# Side-chain swaps in a minibinder against HMPREF1052_1112

The target is the UPF0250 protein HMPREF1052_1112 from Pasteurellaceae, or possibly one domain of it.

Target sequence: MATEQDFEKLKEVMEFPAKMTFKVAGINREGLAADLVAVVQQYLKGDYTPRETKSSKGTYNSVSIDIVAENFDQVETLYKELAKVDGVKLVI

The site spans β-strands and neighboring helices, and the binder is a helical miniprotein of 67 residues.

Starting binder: DESLFDDLIFLFVEVIEAAEKGDEKSKKSIKKSVDKLMKAVKAAGEQGEVDEPTVLFFILKILKFLN

Co-folded model of the target and the binder:
Amino acid sequence: MATEQDFEKLKEVMEFPAKMTFKVAGINREGLAADLVAVVQQYLKGDYTPRETKSSKGTYNSVSIDIVAENFDQVETLYKELAKVDGVKLVI
Amino acid sequence: DESLFDDLIFLFVEVIEAAEKGDEKSKKSIKKSVDKLMKAVKAAGEQGEVDEPTVLFFILKILKFLN
């Protein structure tokens, strides 16, 4: 999970509105991508088409979600909330 | 290619999982994997394969992991 210092550094280099991709790695389970999209929808209304990649052994799934963030508070909130979804191991 | 960057994310997940187990045999392998991971993430950023904020955040997470 990112620390407050990590968020401060990221905030310094970002300009808004920002097109960005959240990459979320988690266990390969049914509903992972849908659960992640639901979290994004809570904070950023829109239509999202997640992209999925399986690890070579199929243990993990990487779910990529493109957003347009209007401010850094949205970015920070999504990093924190996406990390709470069941089965998530890493949010980048 | 996005799928190649996803492979780096999976490598980092594997590294984190290995470190959590605390296996002494894994410590040397973890350090080697982290070095490889850092080089690859920086290269992906230089080639423009992913957003600069994504690359920075990935590097920050790797550095935090090492700390």

At the start, the binder's helix 1 lies across the target's strands, meeting Lys23, Tyr60, Lys89 and Leu90. Helix 3 meets the target's N-terminal region, Tyr79 and Ile92. All complexes here are modeled, and every binding outcome is a prediction drawn from them rather than a measurement. Each variant is built on the best design so far, called the template.

## Phe57→Met

Would ordering Phe57→Met give me a better binder than I have now?

Yes, a better binder is predicted. On helix 3, the binder's Phe57 rests against target Ala2, Phe7, Leu10, Tyr79 and Ile92. Methionine keeps all of these except Leu10, while binder Lys61 loses its contact with target Ile92. A flexible hydrophobic chain may fit this largely nonpolar pocket more comfortably than a rigid ring. This variant becomes the template.

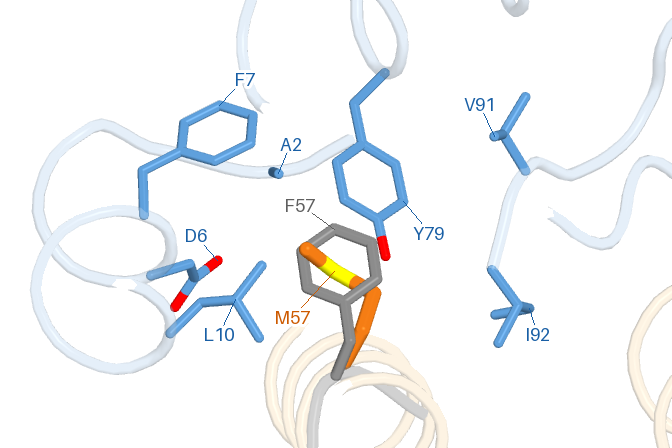
Phe57→Met, with the old side chain in gray, the new one in orange, and target residues including Phe7, Leu10, Tyr79 and Ile92 in blue. Throughout, dashed lines are the polar contacts of just the one model drawn; some don't hold up in repeat predictions, and the text doesn't count them.

## Val13→Ala and Glu17→Asp

Is Val13→Ala with Glu17→Asp something I'd regret ordering, binding-wise?

Probably; predicted binding gets far worse. Val13 on binder helix 1 touches target Tyr60, Lys89 and Leu90, whereas alanine reaches only Tyr60. Asp17 preserves the glutamate's salt bridge to target Lys89 and adds packing and a hydrogen bond with Tyr60. Lost hydrophobic contact at position 13 is a plausible cause, though the swaps are not tested separately. Neither is kept.

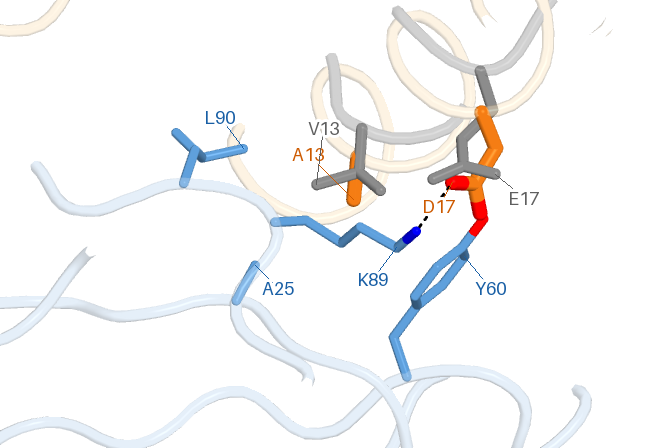
Val13→Ala and Glu17→Asp beside target Ala25, Tyr60, Lys89 and Leu90.

## Leu66→Ile

I'm deciding whether to order the Leu66→Ile variant. Does it bind better or worse than the template?

Neither, it's predicted to be about the same. This position near the end of helix 3 makes no lasting target contact with either side chain, so the template keeps leucine.

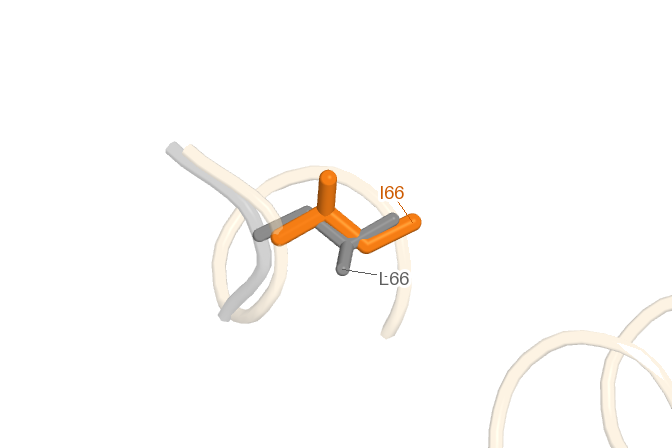
Leu66→Ile, with no target residue near enough to draw.

## Leu60→Thr

Does Leu60→Thr strengthen binding to the target?

No, modeled binding stays about the same. Leu60 on binder helix 3 lies against target Asp6 and Lys9, and the smaller, more polar threonine reaches only Asp6. Elsewhere, binder Lys61 regains target Ile92, while some packing on target Ala2, Thr3 and Lys23 disappears. The leucine's contact with Lys9 seems dispensable, but the swap offers no advantage and is left out.

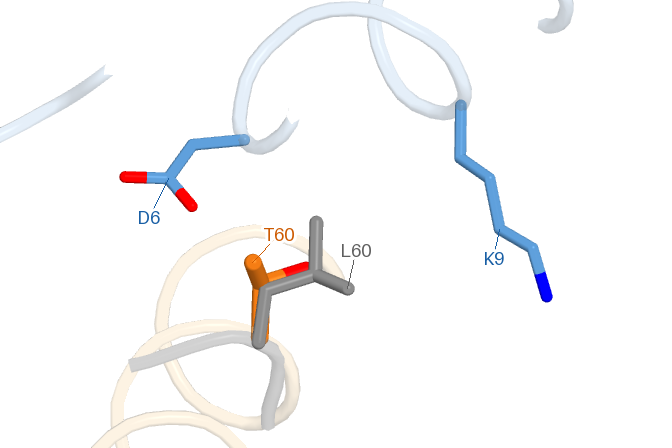
Leu60→Thr next to target Asp6 and Lys9.

## Glu2→Asn and Lys64→Arg

Should the variant with Glu2→Asn and Lys64→Arg be considered a downgrade from the template?

No, it is a predicted upgrade. Glu2, in the binder's opening loop, forms salt bridges with target Lys23 and Arg51, while asparagine holds no stable contact. On helix 3, Lys64 merely rests against target Thr3. Arginine keeps that packing, hydrogen-bonds to Thr3 and forms a salt bridge with target Asp6.

Arginine's broad guanidinium group is well suited to engaging neighboring polar partners, which may explain the gain, but neither swap can be credited alone. Both enter the template.

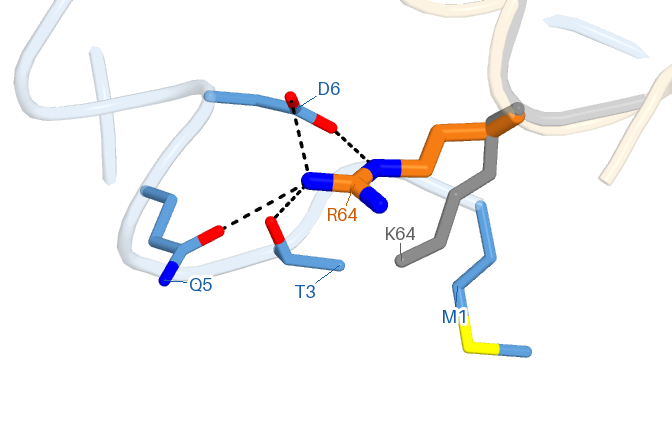
Lys64→Arg with target Met1, Thr3, Gln5 and Asp6.

## Ile9→Phe

Real talk, is Ile9→Phe bad news for binding?

Yes, predicted binding suffers. Ile9 on binder helix 1 leans on target Lys23, and phenylalanine extends that reach to Val24, Ala25, Ser62, Leu90 and Ile92. Meanwhile, binder Asp6 loses its hydrogen bond to target Ser62. The ring may be too bulky for the helix to sit well on the strands, so touching more residues need not mean a better fit. Isoleucine stays.

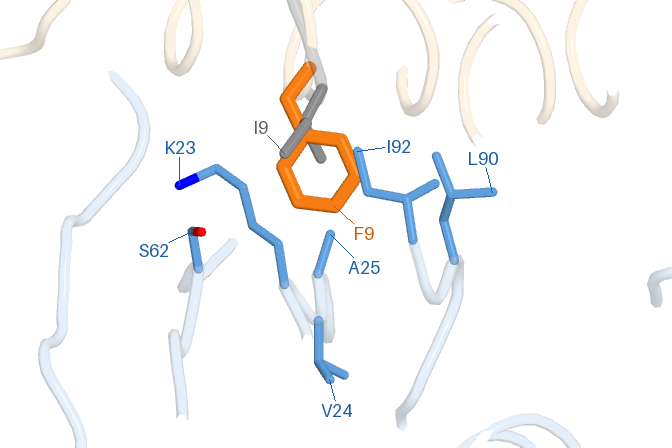
Ile9→Phe among target Lys23, Val24, Ala25, Ser62, Leu90 and Ile92.

## Asp1→Trp and Ile9→Glu

Would ordering Asp1→Trp with Ile9→Glu give me a better binder?

No, the prediction is a far worse one. In the template, Asp1 at the binder's N-terminus forms a salt bridge with target Arg51, and Ile9 touches target Lys23. The variant cannot be placed reliably on the target, so its contacts are unknown. Tryptophan cannot form the salt bridge, and glutamate may bury a charge near nonpolar side chains. Either could be costly, and both are dropped.

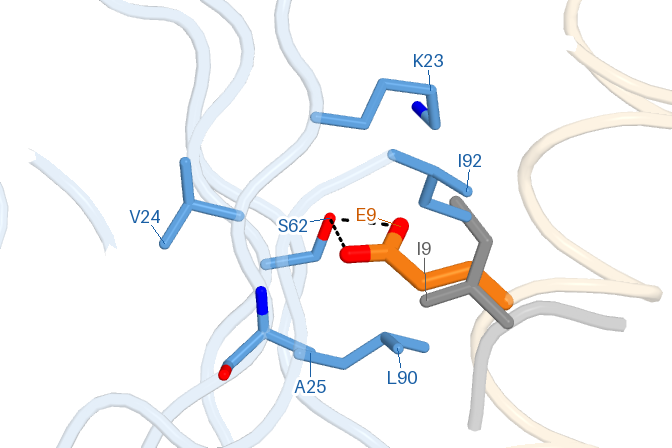
Ile9→Glu with target residues including Lys23, Ala25, Leu90 and Ile92.

## Val13→Arg and Phe58→Tyr

Would I regret ordering Val13→Arg together with Phe58→Tyr?

Probably; binding is expected to get much worse. Binder Val13 normally nestles among target Tyr60, Lys89 and Leu90, and Phe58 on helix 3 meets target Ile92. No trustworthy arrangement emerges for the variant. Arginine might crowd its site and repel Lys89, and the tyrosine hydroxyl might lack a partner, but their effects cannot be separated. The template stands.

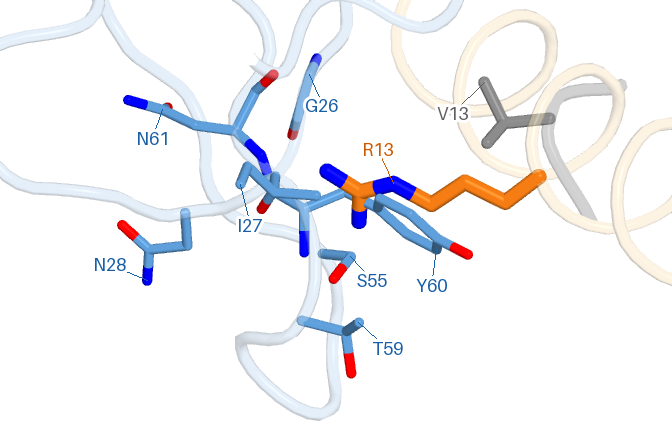
Val13→Arg, with the variant laid onto the earlier design's pose, near target residues including Ile27, Asn28 and Tyr60.

## Glu17→Met and Thr54→Ala

I'm weighing the variant with Glu17→Met and Thr54→Ala. Does it bind better or worse than the template?

Worse; computed binding drops. Methionine replaces binder Glu17's salt bridge to target Lys89 with packing against Ile27 and Lys89, and binder Glu20 takes up a salt bridge to that lysine. On helix 3, Thr54 grazes target Thr21 and Ile92, while alanine grazes only Ile92. The new charge pair may be a poor substitute, or the threonine may matter more than its light contacts suggest. Neither swap goes forward.

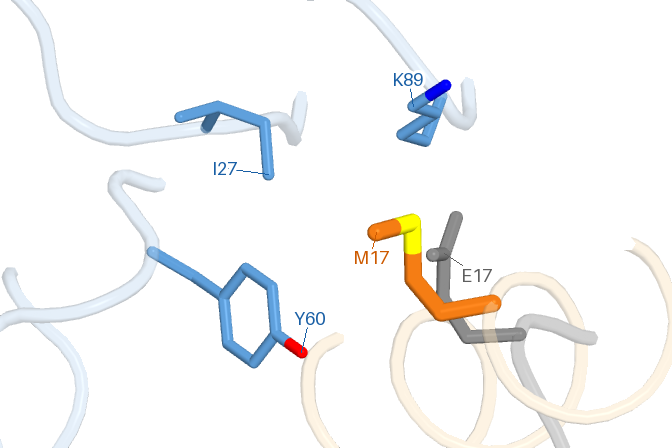
Glu17→Met beside target Ile27, Tyr60 and Lys89.

## Phe58→Leu

Does Phe58→Leu strengthen the binder's hold on the target?

No, predicted binding gets far weaker. Both side chains touch target Ile92, and the binder even adds packing elsewhere, on target Arg51, Tyr60 and Ile92. The contacts therefore do not explain the drop. Perhaps the aromatic ring fills space or braces helix 3 in a way leucine cannot. Phenylalanine is retained.

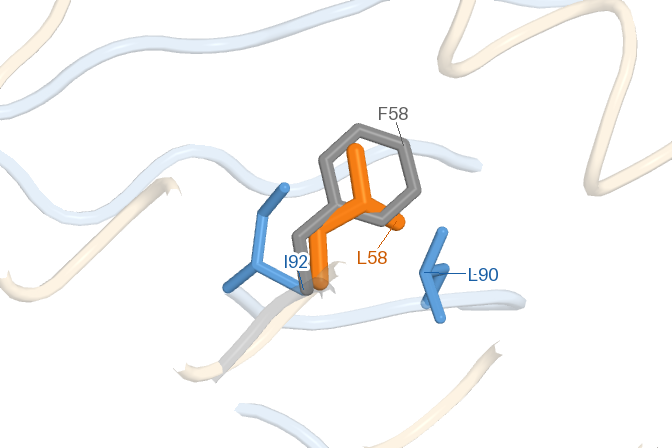
Phe58→Leu next to target Leu90 and Ile92.

## Lys32→Gln

Should we count the Lys32→Gln variant as a downgrade?

No, it is predicted to be essentially a lateral move. Position 32 sits on binder helix 2, where neither lysine nor glutamine keeps in touch with the target. The charge there appears to matter little, and the template is unchanged.

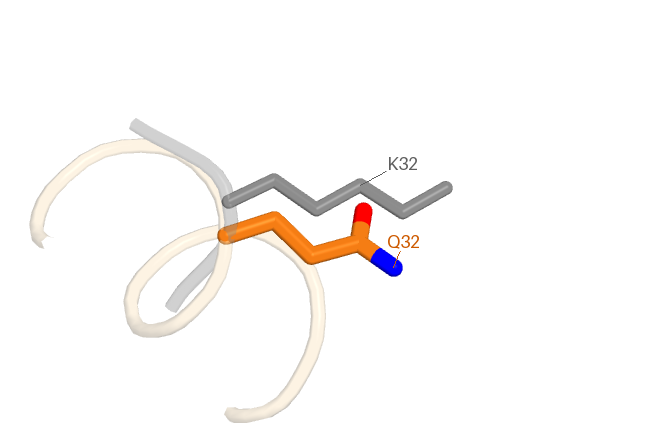
Lys32→Gln, with no target residue within drawing range.

## Phe58→Val

Honestly, is Phe58→Val bad news for binding?

Yes, modeled binding suffers badly. Valine touches target Ile92 as phenylalanine does, and binder Ile9 and Glu14 gain packing on target Ile92 and Tyr60, respectively. Again the contacts offer no explanation. Since leucine and valine both fare so poorly, the ring's size or flat shape is probably what counts. The swap is discarded.

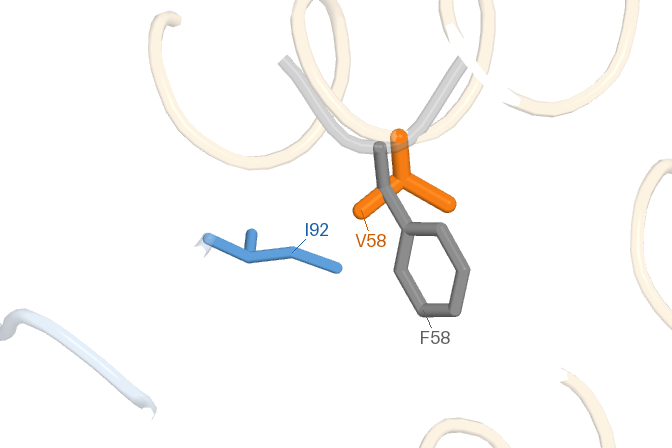
Phe58→Val beside target Ile92.

## Ile9→Pro and Lys61→Arg

Would I get a better binder by ordering Ile9→Pro with Lys61→Arg?

No, a far worse binder is predicted. In the template, Ile9 contacts target Lys23, and Lys61 on helix 3 hydrogen-bonds to the backbone of target Val91. The variant's position on the target is too uncertain to describe. Proline lacks the amide hydrogen that a helix relies on and may disrupt helix 1, although arginine could contribute too. Neither is adopted.

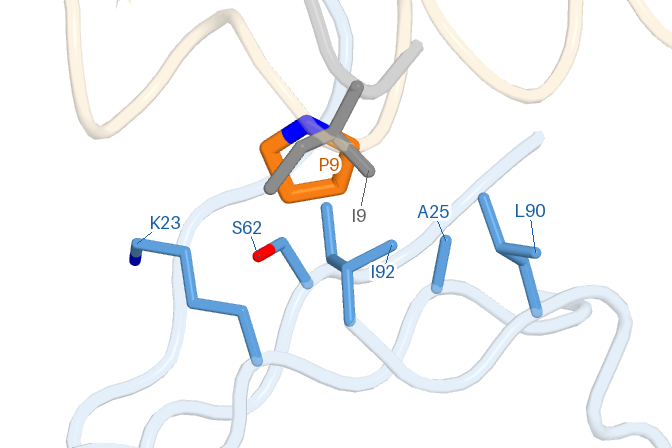
Ile9→Pro with target Lys23, Ala25, Ser62, Leu90 and Ile92.

## Met57→Ser and Phe58→Leu

Is Met57→Ser plus Phe58→Leu an order I'd regret?

Probably; predicted binding falls steeply. Binder Met57 sits against target Ala2, Phe7 and Tyr79, and the short, polar serine holds none of them. Leu58 only brushes target Ile92, and other parts of helix 3 lose packing on target Asp6, Val13 and Met14. Emptying the pocket looks unfavorable, but Phe58→Leu is very damaging by itself, so serine's share is unclear. The template keeps both of its residues.

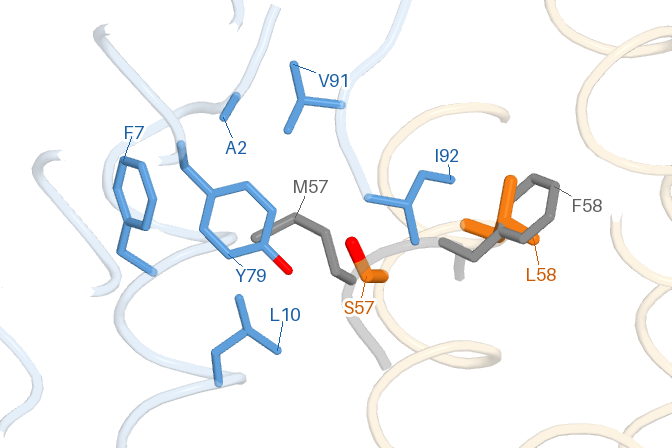
Met57→Ser and Phe58→Leu among target residues including Ala2, Phe7, Tyr79 and Ile92.

## Glu14→Gln

I'm considering the Glu14→Gln variant. Does it bind better or worse than the template?

Neither, computed binding is about the same. Both side chains only skim target Tyr60 from helix 1, so the charge seems unimportant. Binder Glu17 gains packing and a hydrogen bond with that tyrosine, to no clear benefit. Glutamate remains.

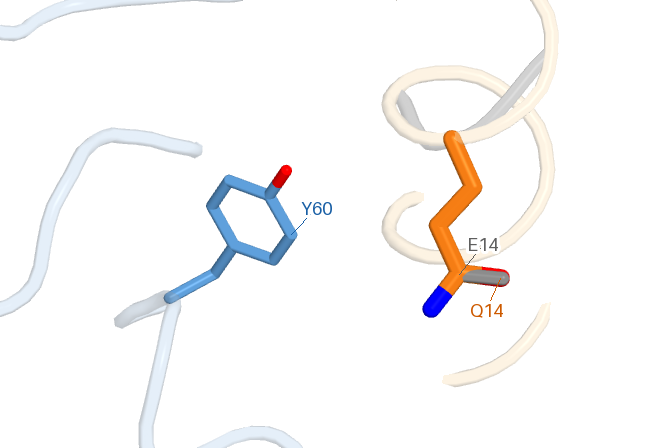
Glu14→Gln near target Tyr60.

## Ala44→Val

Does Ala44→Val strengthen binding?

Yes, it strengthens predicted binding. Neither alanine nor valine makes a lasting target contact from this spot on helix 2. Over on helix 1, binder Phe5 and Ile9 gain packing on target Ile92, while binder Asp6 loses a hydrogen bond to target Thr53. The effect is presumably indirect, with the larger side chain perhaps adjusting how the binder's helices settle together. Valine joins the template.

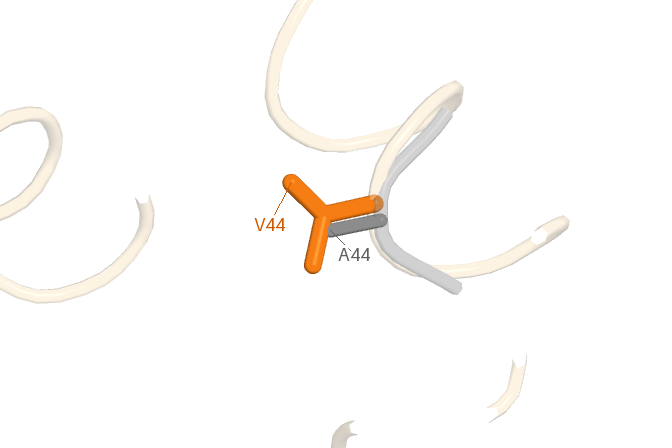
Ala44→Val, with no target residue close enough to show.

## Asp7→Phe

Should the Asp7→Phe variant be regarded as a downgrade?

No, the prediction is essentially a lateral move. Although position 7 lies on helix 1, neither side chain engages the target consistently. Binder Asp51 and Thr54 gain hydrogen bonds to the backbone of target Thr21 without shifting the outcome. The swap is not carried forward.

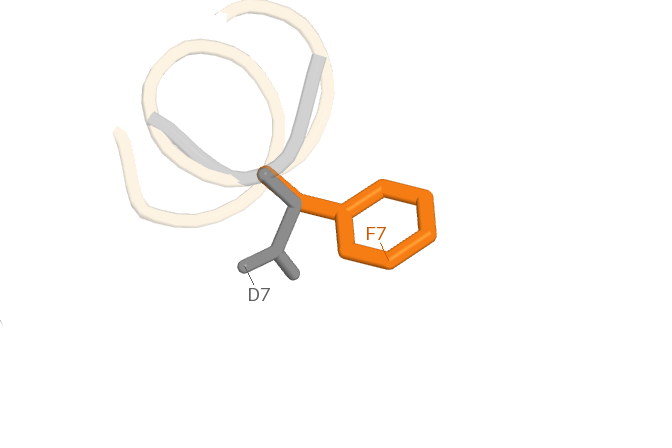
Asp7→Phe, with no target residue near enough to appear.

## The resulting design

The best design overall is the Ala44→Val variant, which also carries Phe57→Met, Glu2→Asn and Lys64→Arg. It is predicted to bind far better than the starting binder, and its interface is modeled with confidence.

Final binder: DNSLFDDLIFLFVEVIEAAEKGDEKSKKSIKKSVDKLMKAVKAVGEQGEVDEPTVLMFILKILRFLN

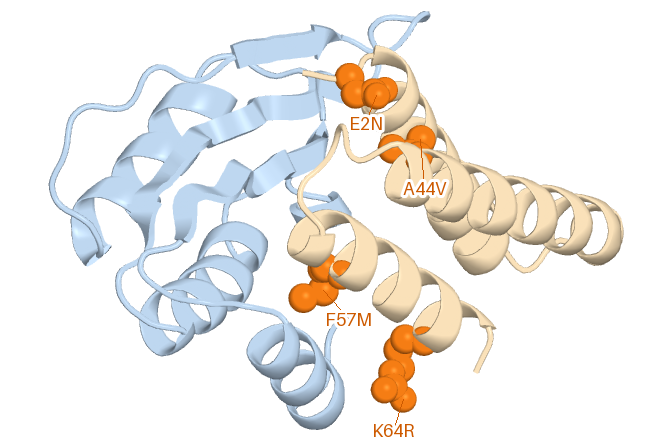
The whole final complex, with the target in pale blue, the binder in pale orange, and side chains that differ from the start as orange spheres.

## What does this target want from a binder?

Along helix 1, the predictions favor well-fitted hydrophobic side chains flanked by acids. Binder Phe5 and Ile9 cover target Lys23 and Ile92, binder Phe10 spreads over the target surface around Thr53 and Tyr60, and binder Val13 fits among target Tyr60, Lys89 and Leu90. The binder's Asp1, Asp6 and Glu17 complement the target's positively charged Arg51, Lys23 and Lys89.

Along helix 3, they favor methionine at 57 against target Phe7 and Tyr79, and phenylalanine at 58 against target Ile92. Binder Lys61 bonds to the target backbone, and Arg64, which arrives together with Asn2, pairs with target Asp6. Away from the interface, valine is preferred to alanine at binder position 44.

The clearest things to avoid are smaller aliphatic residues at 58 and phenylalanine at 9. Paired swaps also argue, less directly, against glutamate or proline at 9, alanine or arginine at 13, methionine at 17 and serine at 57. The swaps tried at binder positions 7, 14, 32, 60 and 66 make little difference to predicted binding.